The target was a putative fimbrial usher from Klebsiella pneumoniae: MSNFWGAVHPTRGAIVRAEYKTAIGHRVLMTLTRPGGKPVPFGAMASLLKSEENASIVGDGGEVLLSGLPQKGTLQVKWGNGQGQETTCRADYIAHKSAGASGLWNATSVCQ

The starting design was a 64-residue minibinder: MEIYELKQGKRTIRLRKVIKKGKTKYTVIAAFDKNGKELEDYAKNFPGQLLKIDEEFYGIRKIQ

Structure prediction before any mutation:
């Protein structure tokens, strides 16, 4: 369980009660492929390697929007076949701003 | 309960909203193909996983 930081502070900053320990991150539209060029399958779960707090579902074409991400990092991606077997892979990414004013970032990565 | 859906390509994913520590998360209940037929055992790929889904981007809507 998290150490909730909202109880008391010695005025080390006016906003300690509202402080969140997660980095302020980016909305990154990932396109994830597997070795050989096939997309990561629909329905896979993608998250940062060390944290599932921002996990989301990979859609068609290997696309998934993840929020709260650093500009670069490593994802863990996993999916099953509904019969107890699970496949995982890891994808290193570097996100780039998309053209436009959406505030959206893009990355393409191979998940292996 | 509170049931939501989103579309991913030709498929629909059915979700249940969960509030955890003031944050909105989702669990997967089911998925359906383009014809509305339930994909067998799809939810078993997400045993108890809480997902953060960008509601604006995916256009999640409450249903039933």
């Amino acid at each position: 369980m998290s150490n909730f930081w909202g109880a008391v502070h010695p005025t080390r900053g006016a906003i300690v009660r509202a402080e969140y320990k997660t980095a302020i991150g980016h909305r990154v539209l990932m396109t994830l492929t597997r070795p050989g060029g096939k997309p990561v399958p629909f329905g896979a779960m993608a998250s940062l390697l060390k944290s599932e707090e921002n996990a989301s579902i990979v859609g068609d074409g290997g696309e998934v929007l993840l929020s709260g991400l650093p500009q670069k990092g490593t994802l863990q991606v996993k999916w099953g076949n509904g019969q107890g077997q699970e496949t995982t892979c890891r994808a290193d990414y570097i996100a780039h701003k998309s053209a436009g004013a959406s505030g959206l970032w893009n990355a393409t990565s191979v998940c292996q | 309960m509170e049931i939501y859906e989103l579309k991913q390509g030709k498929r629909t994913i059915r979700l249940r909203k969960v509030i955890k520590k003031g944050k909105t998360k989702y669990t997967v209940i089911a998925a359906f193909d383009k014809n509305g037929k339930e994909l067998e055992d799809y939810a078993k790929n997400f045993p108890g996983q809480l997902l953060k889904i960008d509601e604006e981007f995916y256009g999640i809507r409450k249903i039933q």

The site comprised several target strands and their adjoining loops, with hydrophobic F42, M45, I57 and L65 alongside charged R27, E52, E53 and D60. In the starting complex, binder I13, F46 and L51 gathered around target I57, and binder K52 made a backbone-to-backbone hydrogen bond with target A55. All structures and binding effects described here were computed, not measured.

As a result of Q8Y, in the binder's first strand, predicted affinity rose. Glutamine had rested against target F42 and G59. Tyrosine kept these contacts, reached target I57 and V58, and hydrogen-bonded to the I57 backbone. Its ring and polar tip plausibly suited a surface that mixes hydrophobic side chains with exposed backbone. This candidate became the current lead.

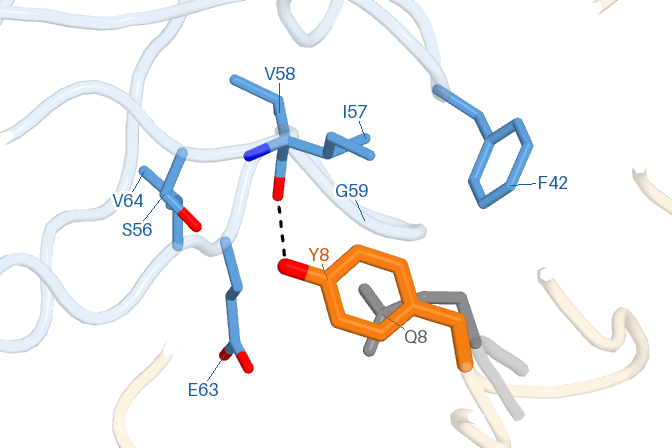
Q8Y is shown near target F42, I57, V58 and G59, with the old side chain gray, the new one orange and target residues blue. Only one of the repeated predictions is pictured each time, with dashes for its possible hydrogen bonds; a bond that most other predictions lack is treated as absent in the text.

Given L6F+R11H+Q49K, the binder was expected to bind better. Binder position 6, in the first strand, had no stable target contact before or after. In the second strand, histidine retained arginine's packing against target F42 but gave up its salt bridge to target D60. In a binder loop, K49 stayed against target M45 and added a salt bridge to target E52. Binder Y8 also gained hydrogen bonds to the target backbone at G59 and E63, while binder I13 left target I57. The new charge pair may have helped, but no substitution was isolated here. All three were carried forward.

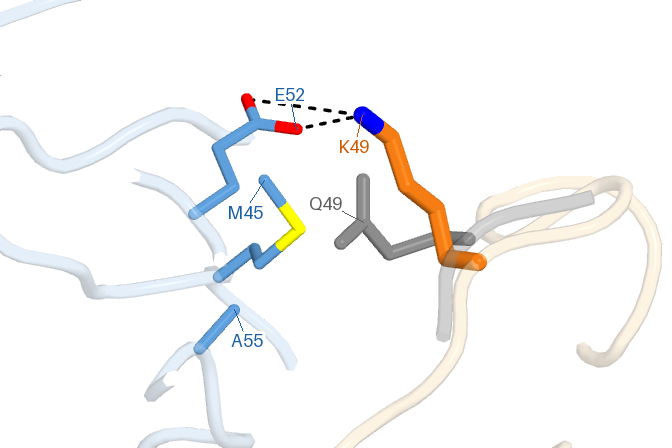
Q49K is shown with target M45, E52 and A55.

Evaluation of H11D suggested much poorer predicted binding. Histidine had lain against target F42, whereas the aspartate candidate could not be placed reliably on the target. A carboxylate offers little to an aromatic ring and might be repelled by nearby target D60. The current lead was retained.

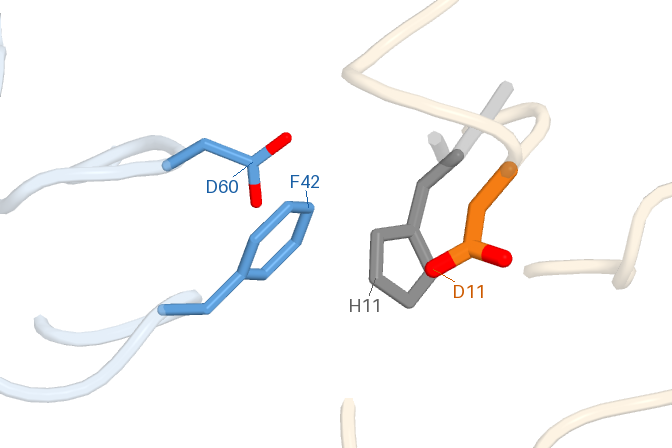
H11D is shown with target F42 and D60.

With the current lead as the baseline, H11V sharply lowered predicted affinity. No dependable bound arrangement emerged, and the substitution was dropped. Since valine is neutral, charge repulsion could not account for both losses at this position. The short, branched side chain may have been unable to replace histidine's flat ring against target F42.

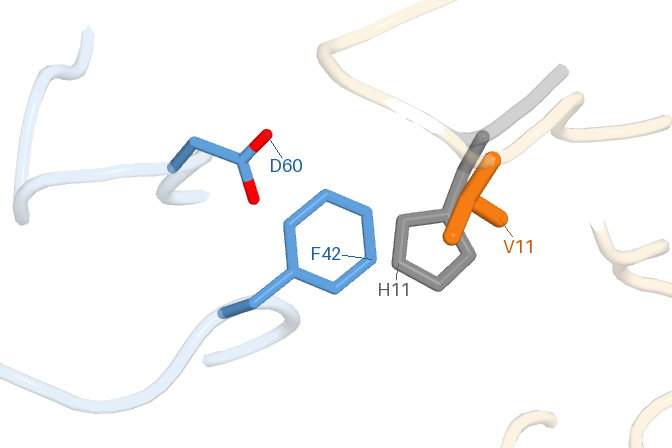
H11V is shown beside target F42 and D60.

As a result of H11Y, much of the predicted affinity was lost. The binding geometry was again uncertain, so an aromatic ring alone was apparently insufficient beside target F42. The position may have required a particular fit of size and polarity, met by histidine and workably by the original arginine, both of which carry nitrogen hydrogen-bond donors. Binder H11 was kept.

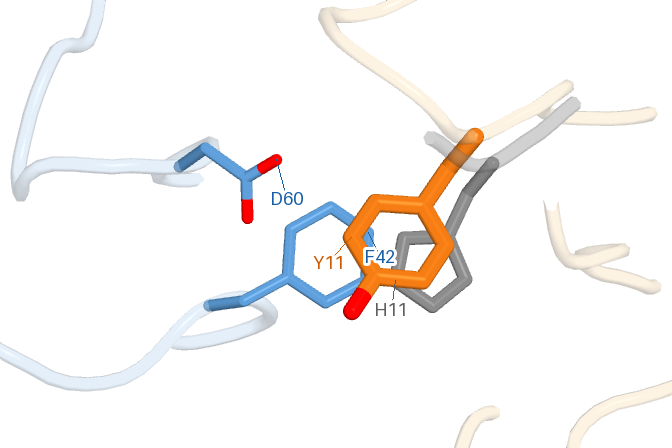
H11Y is shown next to target F42 and D60.

With H11T+F46Y+K49L, the binder was expected to bind far worse. In the current lead, binder H11 met target F42, binder loop residue F46 covered target M45 and I57, and binder K49 paired with target E52. The candidate gave no trustworthy complex for comparison and was discarded. Replacing histidine could have been enough to cause the loss, although leucine also removed a charge and tyrosine added a hydroxyl at a hydrophobic contact.

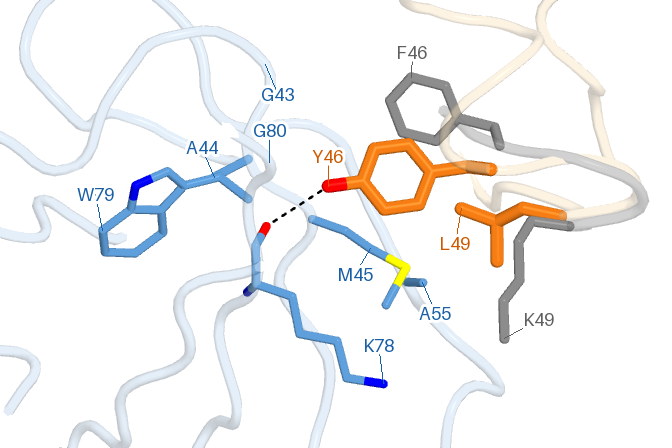
F46Y and K49L are shown with target G43, A44, M45 and A55.

Assessment of Y42V, in the binder's helix, pointed to better predicted binding. Valine touched target F42 and G43 as tyrosine had, but the binder shifted on the target. Binder H11 gained a hydrogen bond to target D60, and binder I13 and V28 came against target I57. In exchange, binder K23 and K25 lost their links to target E53, and binder Y8 its bond to the target E63 backbone. The smaller side chain may have let the binder's strands settle more favorably over the hydrophobic patch. This candidate became the current lead.

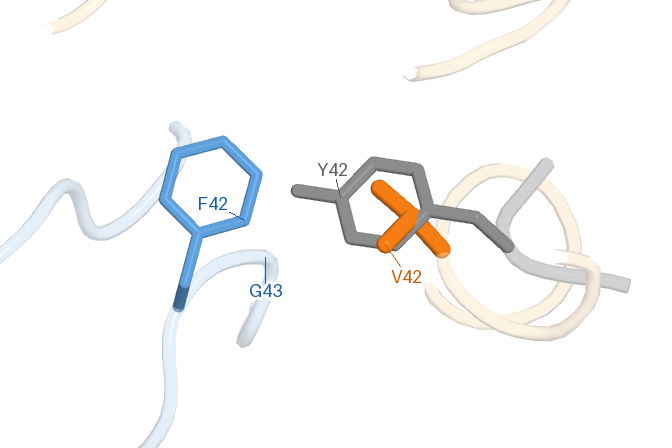
Y42V is shown with target F42 and G43, with the old binder laid onto the new pose.

Relative to that lead, F57A greatly lowered predicted affinity. The phenylalanine, in a loop near the binder's C terminus, had packed against target L65, whereas alanine only grazed target R27 and L65. New hydrogen bonds from binder D54 to target S67, and from binder Y58 to target S56 and the L65 backbone, did not compensate. Hydrophobic bulk therefore appeared important here, and phenylalanine was retained.

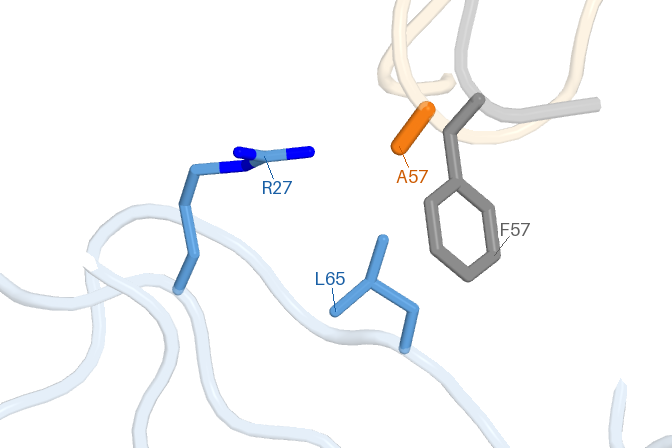
F57A is shown with target R27 and L65.

As a result of F6M+L39I+Y58F, predicted affinity fell. Binder position 6 lost a marginal contact with target I57, while loop position 39 remained against target F42. At binder loop position 58, a light touch on target S56 and L65 became firmer packing against L65. Elsewhere, binder A31 reached target F42 and binder F46 left target A44. These modest changes did not clearly explain the decline, and none of the substitutions was kept.

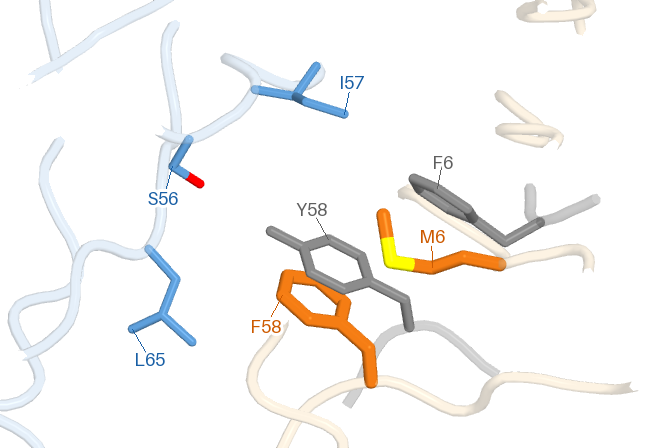
Y58F and F6M are shown with target S56, I57 and L65.

Given Y8K+K49R+D54E, the binder was expected to bind much more weakly. Binder K8 touched target G59 and formed a salt bridge with target E63, but lacked tyrosine's broader packing and its hydrogen bonds to the backbone. Binder R49 preserved the contacts with target M45 and E52 while bringing its positive charge close to target K78. Binder loop residue E54 kept the salt bridge to target R27 and packed against R27 and L65. Lost packing and charge repulsion were both plausible causes but could not be separated. The current lead stood.

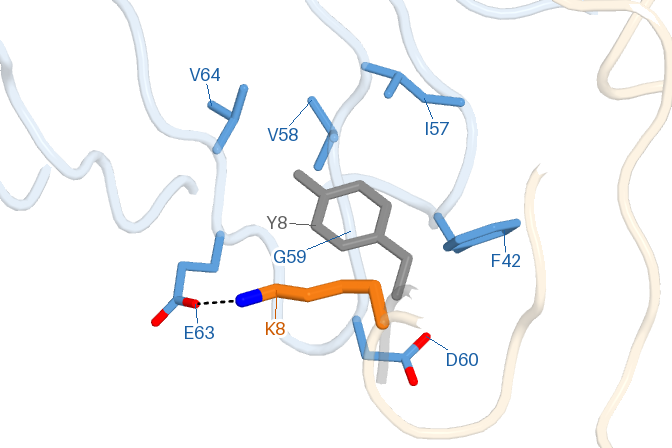
Y8K is shown with target F42, I57, G59 and E63.

Evaluation of P47K suggested essentially unchanged predicted binding. Neither proline nor lysine made a lasting target contact from this binder loop position, which probably explained the tolerance of so different a side chain. A new contact between binder D41 and target G80 brought no evident benefit, and the substitution was not adopted.

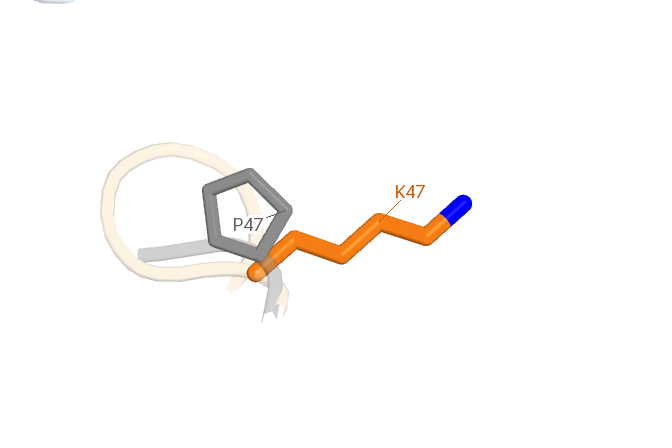
P47K is shown with no target residue close enough to be drawn.

With the current lead as the baseline, N45S lowered predicted affinity. From the binder's helix, asparagine had hydrogen-bonded to the target backbone at G43 and G80 and leaned against target W79. Serine merely brushed target G80. It was probably too short to bridge the two target segments as the amide had, and asparagine was kept.

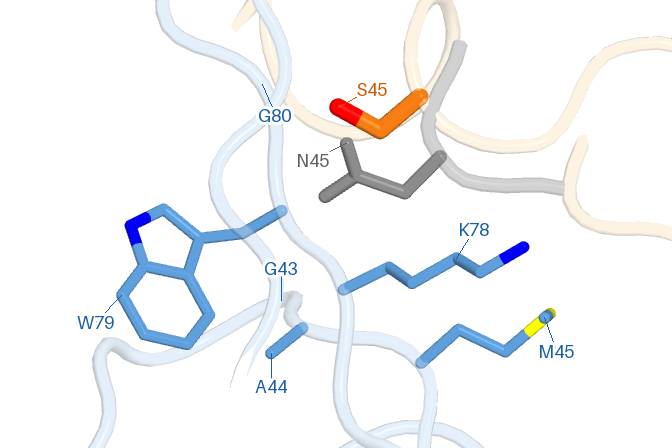
N45S is shown with target G43, W79 and G80.

As a result of D54L, predicted affinity dropped steeply. The binder's aspartate had formed a salt bridge with target R27, and with leucine no reliable complex was obtained. A hydrophobic side chain would have deprived that arginine of its charge partner, a likely reason for the loss. The candidate was set aside.

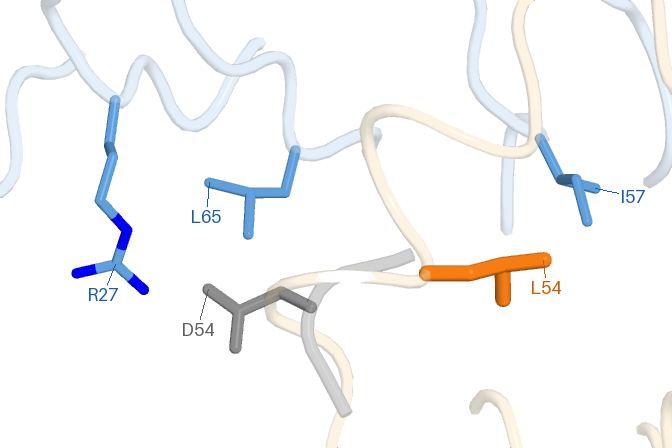
D54L is shown with target R27, I57 and L65, with the variant laid onto the earlier design's pose.

With D41N+V42T+N45D in its helix, the binder was expected to bind far worse. Binder position 41 stayed at the fringe, near target N81 and G82, and binder T42 kept valine's contacts while placing a hydroxyl by the hydrophobic patch. Binder D45 touched target G80 but lost both hydrogen bonds to the backbone, perhaps because aspartate lacks asparagine's donor group. Binder I13, V28 and F46 also withdrew from target I57. The result was consistent with a need for the amide at binder position 45, though the other substitutions may have contributed. None was carried forward.

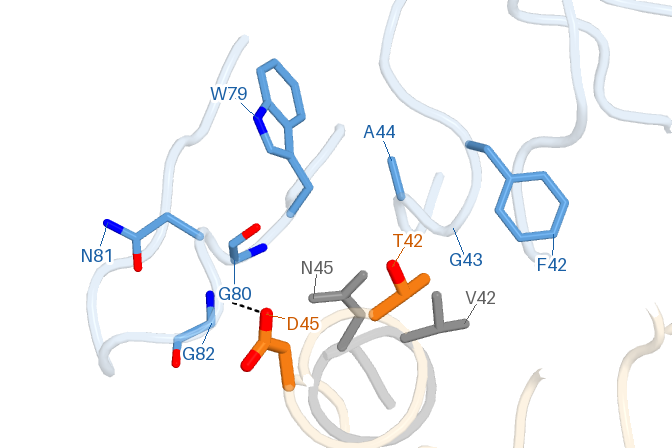
N45D and V42T are shown with target F42, G43, W79 and G80.

Assessment of Y8Q indicated better predicted binding. The restored glutamine gave up tyrosine's contacts with target F42, I57 and V58, instead lying against target G59 and D60 and hydrogen-bonding to the D60 backbone. Binder K23 and K25 regained their links to target E53, and binder A31 met target F42, although binder V28 left target I57. Glutamine had not made the D60 bond in the starting design, so the intervening substitutions and the shift in pose may have changed which residue fitted best. This candidate became the current lead.

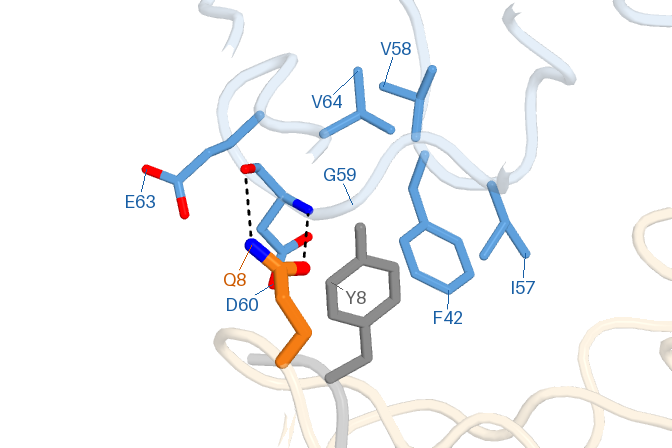
Y8Q is shown with target F42, I57, G59 and D60.

Against this new baseline, K49T reduced predicted affinity. Threonine still contacted target M45 but could not form the salt bridge to target E52, and binder F46 lost its contact with target A44. This single substitution supported the inference that a long, positively charged side chain was useful here. Lysine was retained.

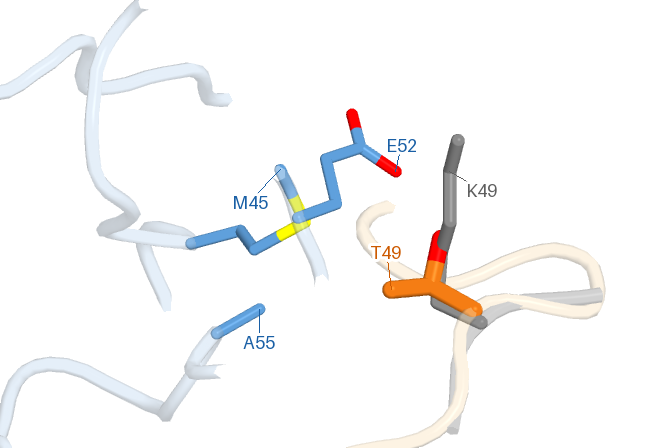
K49T is shown with target M45, E52 and A55.

As a result of F6D+H11Y+F46L, a large loss of affinity was predicted. In the current lead, binder F6 only skimmed target I57, but binder H11 packed against target F42 and hydrogen-bonded to target D60, and binder F46 spanned target G43, A44, M45 and I57. The candidate could not be positioned with confidence and was rejected. H11Y had already been damaging alone in an earlier lead, so the effects of the other two substitutions remained unresolved.

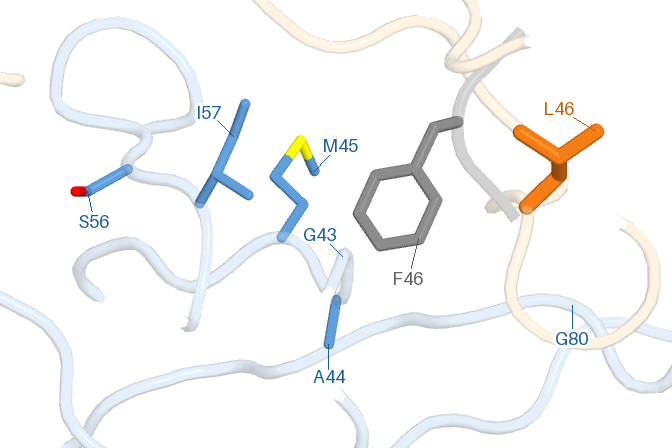
F46L is shown with target G43, A44, M45 and I57.

The best design overall was the lead obtained with Y8Q, which differed from the start by L6F+R11H+Y42V+Q49K. It was predicted to bind far better than the starting design, and its interface was modelled with confidence.

Its sequence was: MEIYEFKQGKHTIRLRKVIKKGKTKYTVIAAFDKNGKELEDVAKNFPGKLLKIDEEFYGIRKIQ

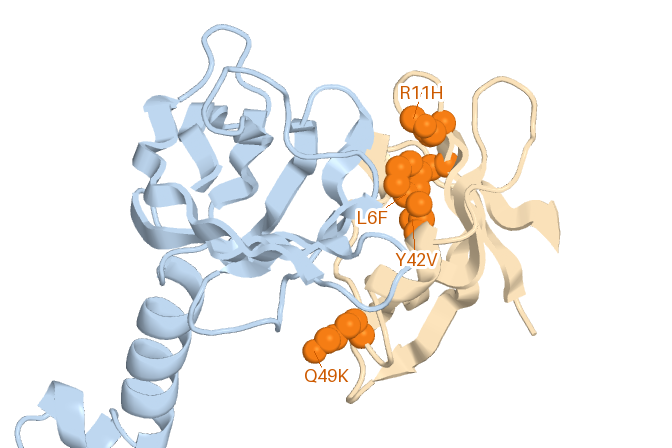
The whole final complex is shown with the target pale blue, the binder pale orange and the side chains that differ from the start as orange spheres.

Taken together, the predictions favored a binder that covered the target's hydrophobic residues with well-sized nonpolar side chains. Binder I13, A31, L39 and V42 surrounded target F42, and valine was preferred to tyrosine at binder position 42. Binder F46 and L51 covered target I57, and a large hydrophobic residue, binder F57, was favored against target L65.

Around this packing, the predictions favored specific polar partners: histidine at binder position 11 by target F42 and D60, asparagine at 45 for the target backbone at G43 and G80, lysine at 49 opposite target E52, and aspartate at 54 opposite target R27. Binder position 8 did best with a neutral side chain able to hydrogen-bond to the target backbone, tyrosine in the starting context and glutamine in the final one. The changes to avoid, by these predictions, were replacing binder H11 with aspartate, valine or tyrosine, shortening binder N45 or F57, and removing the charge from binder K49 or D54.